# Varying a minibinder for a Streptomyces STAS domain-containing protein

The target is a STAS domain-containing protein from Streptomyces.

Target sequence: MDSVEQPIVLELGDRITPADVPLLCARLRRHTAADDGTGREVVCDAGRLAVADLTAVNAVARLRLTARRLGRELRLVNAGPELLALLALVGLDDGDPGWPAPVSPRS

Starting binder: PSEIEEDRAYLAPLFQEFLDRGEAYIKAAEESLASGRGTGETERYLRTLQRKYAIALEWANYVLSQLDKEIAAERAAQ

Structure prediction before any mutation:
Amino acid sequence: MDSVEQPIVLELGDRITPADVPLLCARLRRHTAADDGTGREVVCDAGRLAVADLTAVNAVARLRLTARRLGRELRLVNAGPELLALLALVGLDDGDPGWPAPVSPRS
Amino acid sequence: PSEIEEDRAYLAPLFQEFLDRGEAYIKAAEESLASGRGTGETERYLRTLQRKYAIALEWANYVLSQLDKEIAAERAAQ
């Protein structure tokens, strides 16, 4: 039976501390252990994030690795432009976050 | 090895690969400027690359440092 389960939602607070990162990963592990292979989607909700810094980027990276280890994809939602820009800068944007191409020649 | 140790081993070469690519673009822009082929657009491009490289390096070092702290804490708890 293909039932639609509610996603596992991990909400980032307004500011992420270094100590928050392993706690978020542990919460994800507990949620997935409880659902035993139901395949519930993992959603990281950045809608409350007021401070987009490298600690927040680290939280996203670590949650993605934890989800991947557990056989799940993690979807980042409600990320503000500052967080998305930082993710692109460090190569973690889901789009095409490569290095910028050389500028077009001038005439 | 623990999950954190595996995460570190996975991330470190990915950081290095990304930074190596950025360094190659930076060197090419520097060579253009040194050879006289560069323009003001080349200089702006180089500064953009250097800024991105510095941020990416800072982030990579930060992440690995945090993972190292977590690994040390795990080992101390065992």

All structures and binding outcomes here are computational predictions, and none has been measured.

## Step 1: S32L

Binder S32, in helix 1, has no steady contact with the target. The calculation is about indifferent to leucine here, so the start remains the running best. L32 reaches target P105, while binder Y10 loses its hydrogen bond to target R68, perhaps offsetting the gain.

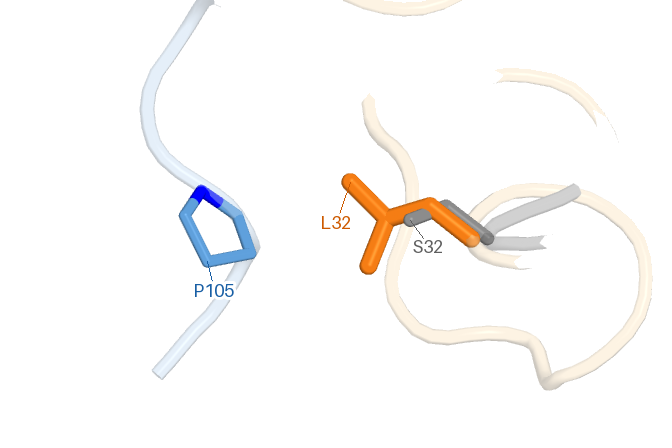
S32L beside target P105, with the old binder laid onto the new pose, the old side chain gray, the new one orange and the target blue. In every panel, a dashed line is a polar contact in that particular model; the text counts only contacts that most of the models share.

## Step 2: F18Q/S32L

S32L returns with a change to helix 1's F18, which lies against target V90, G91 and W99. The calculation favors the pair, making it the running best.

Q18 keeps those neighbors and adds hydrogen bonds to the target backbone at A88, L89 and P97. L32 has no steady contact and made little difference alone, so glutamine probably deserves the credit: its amide can pair with backbone groups that a phenyl ring only covers.

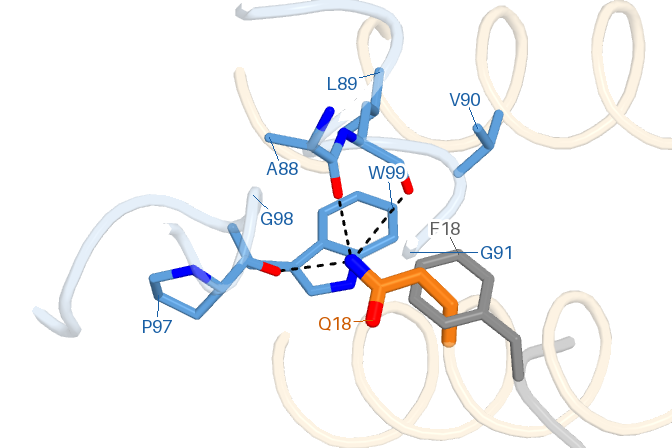
F18Q among target A88, L89, V90, G91, P97 and W99.

## Step 3: D7Y/Q18A/Y53M

In helix 1, D7 touches target L65 and forms a salt bridge with R69, while Q18 bonds to the target backbone. Helix 2's Y53 rests on target W99. This trio is strongly disfavored and yields no reliable pose. Losing the charge, the amide or the ring could each contribute.

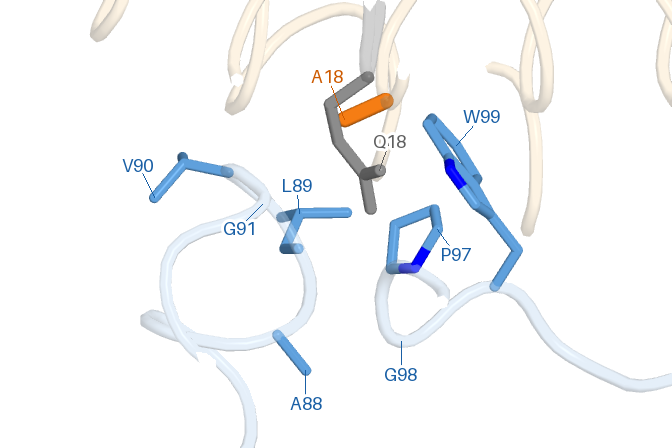
Q18A near target A88, L89, P97 and W99.

## Step 4: Y53E/A56L

Both helix 2 residues touch target W99, and binder A56 also meets target L89. The calculation heavily disfavors the changes and cannot place the binder confidently. A charge beside the tryptophan, or extra bulk in alanine's space, may be responsible.

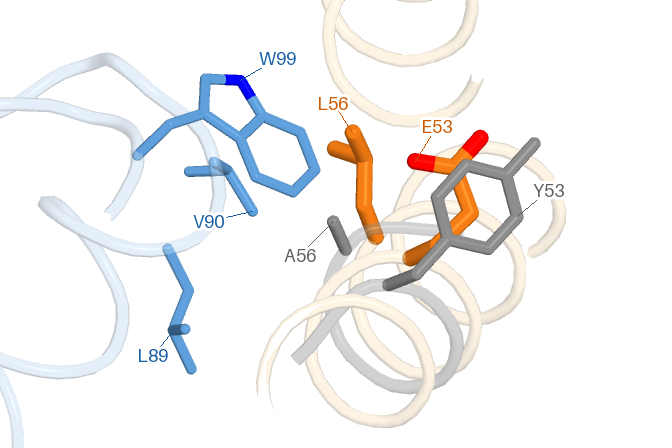
Y53E/A56L beside target L89, V90 and W99.

## Step 5: L49M/E70D

In helix 2, L49 sits against target P100 and E70 forms a salt bridge with target R62. Together the changes are sharply disfavored, leaving the pose uncertain. Aspartate may be too short for the bridge, or flexible methionine may fit the proline less well.

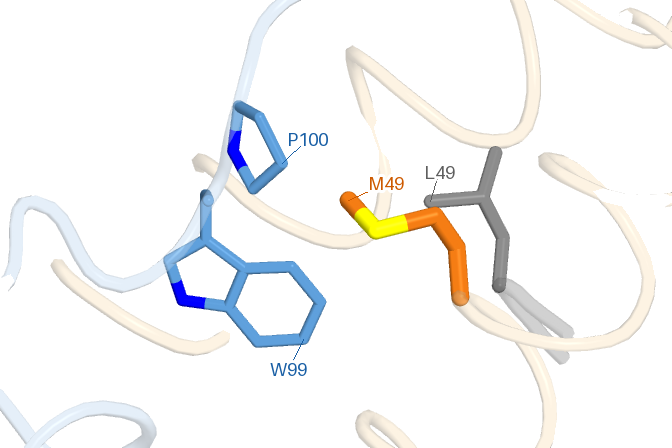
L49M near target W99 and P100.

## Step 6: G22I/E41Y/L49W

Helix 1's G22 grazes target W99, while helix 2's E41 and L49 touch target V103 and P100, respectively. The calculation strongly disfavors this set. The pose shifts, and none of the new side chains holds a steady contact, suggesting that the added bulk does not fit along this target loop.

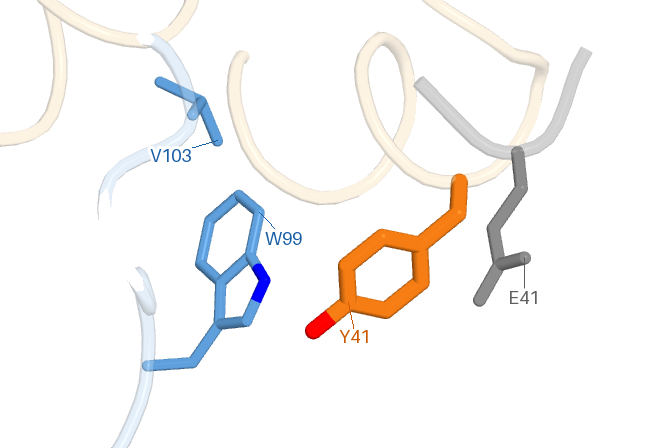
E41Y with target W99 and V103.

## Step 7: Y25V/G36E

Y25, in helix 1, lies against target W99 and P102, whereas G36, in the binder's loop, has no steady partner. The pair is disfavored by a wide margin, with no dependable pose. Valine may lack the ring's reach, or the loop may need glycine's flexibility.

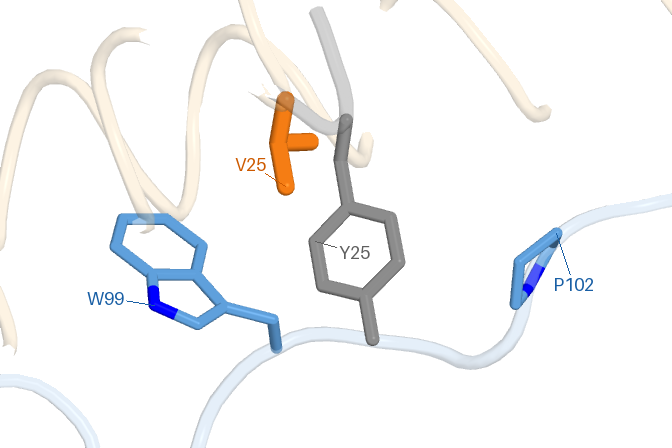
Y25V laid onto the earlier design's pose, beside target W99 and P102.

## Step 8: Y45T/L49V

Helix 2's Y45 spans target P100, A101 and P102 and hydrogen-bonds to the backbone of P100, a residue that binder L49 also touches. The calculation greatly disfavors the variant and finds no convincing pose. Both replacements are shorter and less suited to helices, which could weaken packing or the helix itself.

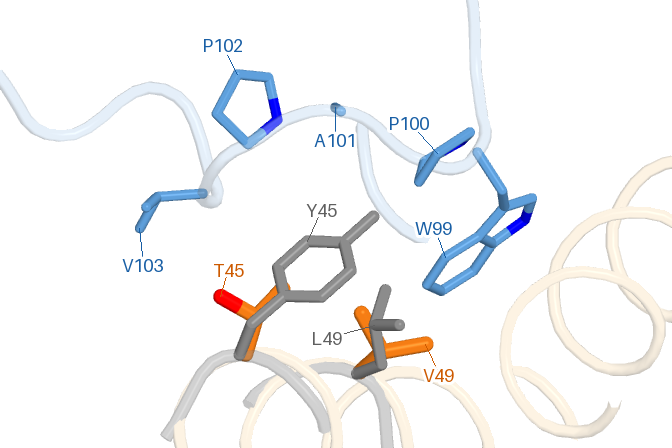
Y45T/L49V along the target stretch from W99 to V103.

## Step 9: I4L

Near the start of helix 1, I4 only brushes target R62. Leucine is favored by the calculation and joins the running best. It brushes R62 just as lightly, and binder L14 loses contact with target G91, so the contacts do not explain the gain.

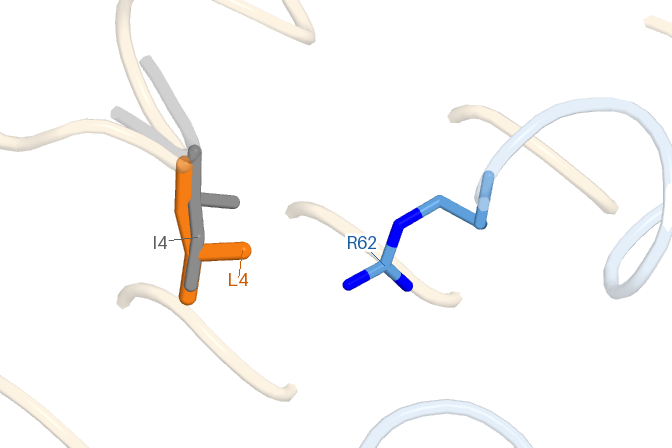
I4L near target R62.

## Step 10: W59N/V63Y

On helix 2, W59 covers target D53, L54, V57 and L86, and V63 meets target N58. These changes are strongly disfavored.

N59 touches target L54 and V90, and Y63 reaches target N58, A61 and R62. Nearby, binder Y62 loses its hydrogen bond to target T55, and binder Q66 and L67 lose packing. Asparagine may be too polar for this patch, or tyrosine may displace its neighbors.

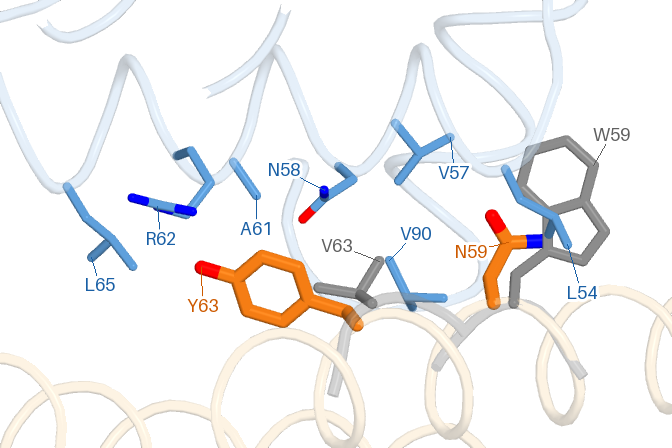
W59N/V63Y among target L54, N58, A61, R62 and V90.

## Step 11: R37W/A56M

R37, in the binder's loop, makes a backbone hydrogen bond with target R106, and binder A56 sits against target L89 and W99. The calculation disfavors the combination heavily. W37 touches target P105 without that bond, and M56 keeps only W99. As in step 4, position 56 may lack room, though neither step isolates it.

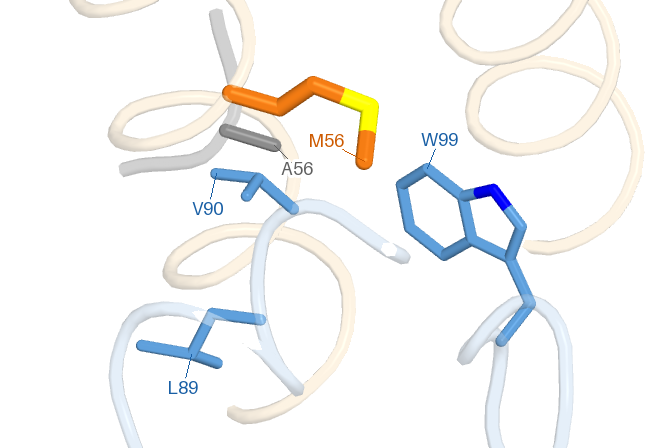
A56M beside target L89, V90 and W99.

## Step 12: T48M

Helix 2's T48 just reaches target P100. Methionine here is sharply disfavored. It packs against the proline, but binder Q18 loses its hydrogen bonds to target A88 and L89, which are probably worth more than the added contact.

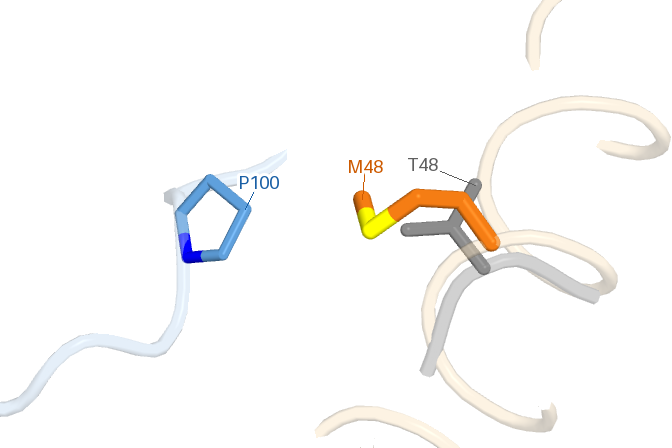
T48M next to target P100.

## Step 13: R21I

R21, in helix 1, skims target W99. The calculation strongly disfavors isoleucine in its place. I21 settles against W99, yet binder Q18 again loses its bonds to target A88 and L89, and binder F15 leaves target L92. Closer packing here may disturb the neighboring fit.

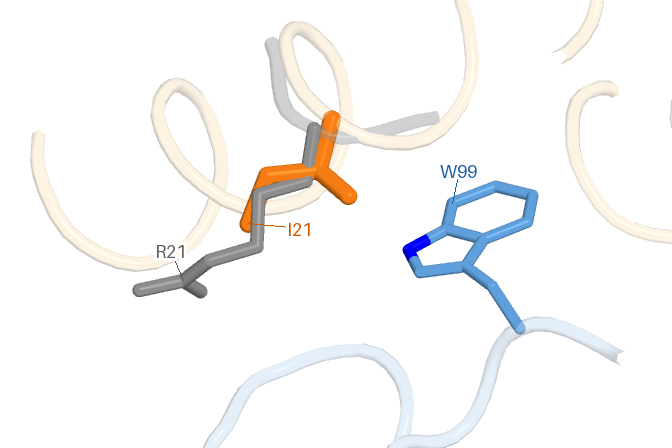
R21I next to target W99.

## Step 14: K52R/E58D/Q66M

Along helix 2, K52 lies across target L89, W99 and P100, E58 grazes target L54, and Q66 meets target N58. The set is disfavored by a large margin. R52 keeps lysine's partners, but D58 and M66 have no steady ones, and binder A56 loses target W99. These losses may add up.

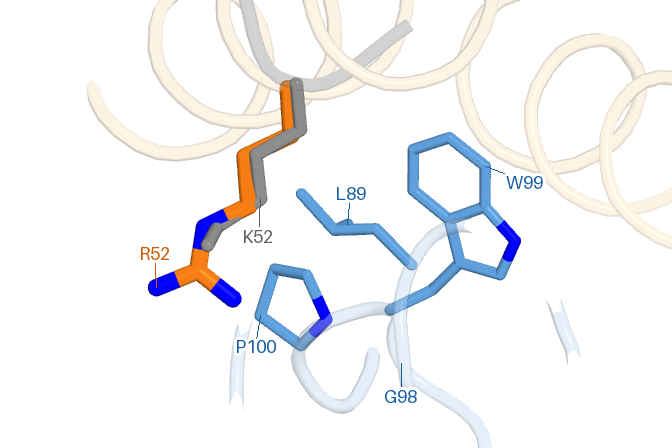
K52R among target L89, G98, W99 and P100.

## Step 15: L11Y/K52Q/W59I

Helix 1's L11 touches target L65. In helix 2, K52 contacts target L89, W99 and P100, and W59 covers target D53, L54, V57 and L86. The calculation strongly favors this trio, which becomes the running best.

Y11 packs against target A61, L65 and L92 and hydrogen-bonds to the A61 backbone. Q52 retains target L89 and W99, while I59 fits among target L54, V57, L86 and V90. Tyrosine's hydroxyl may provide an anchor, and isoleucine may suit the hydrophobic patch better than bulky tryptophan or polar asparagine, but their contributions cannot be separated.

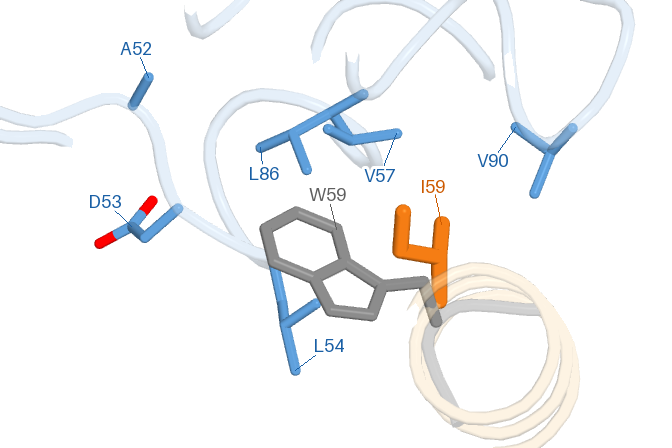
W59I among target L54, V57, L86 and V90.

## Step 16: R21K/Y25F/Y62I

Binder R21 skims target W99, and binder Y25 rests on target W99 and P102. Helix 2's Y62 touches target L54 and N58 and hydrogen-bonds to T55. This variant is disfavored, so the running best stands.

The new side chains keep the same packing partners, but I62 cannot bond to T55, and binder Q18 loses its bond to target L89 and its packing against W99. The missing hydrogen bonds are a plausible cause.

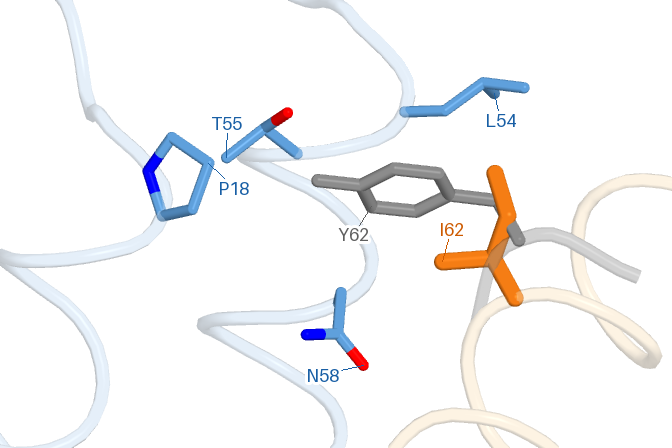
Y62I near target L54, T55 and N58.

## The resulting design: I4L/L11Y/F18Q/S32L/K52Q/W59I

The step 15 design is the best overall, and the calculation strongly favors it over the start.

Final binder: PSELEEDRAYYAPLFQEQLDRGEAYIKAAEELLASGRGTGETERYLRTLQRQYAIALEIANYVLSQLDKEIAAERAAQ

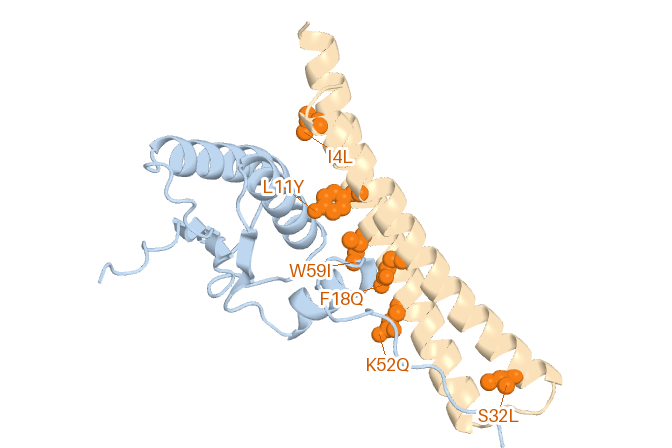
The final complex, with the target pale blue, the binder pale orange and side chains that differ from the start as orange spheres.

## What this target wants from a binder

The predictions favor side chains that both pack and hydrogen-bond to the target backbone: glutamine at binder position 18 and, in the best design, tyrosines at 11 and 45. That design also places compact, hydrophobic I59 against target L54, V57, L86 and V90, and surrounds target W99 and P100 with aromatic Y25 and Y53, aliphatic L49, neutral Q52 and small A56.

Elsewhere, the favored designs keep binder Y62's hydroxyl for target T55 and acids for the target's arginines: binder E3 for R29, E6 and D7 for R69, and E70 for R62.

The predictions argue against extra hydrophobic packing at binder positions 21 or 48 that costs Q18 its hydrogen bonds. Enlarging A56, replacing L49 and removing the rings at 25, 45 or 53 also look risky, although those changes appear only in combinations.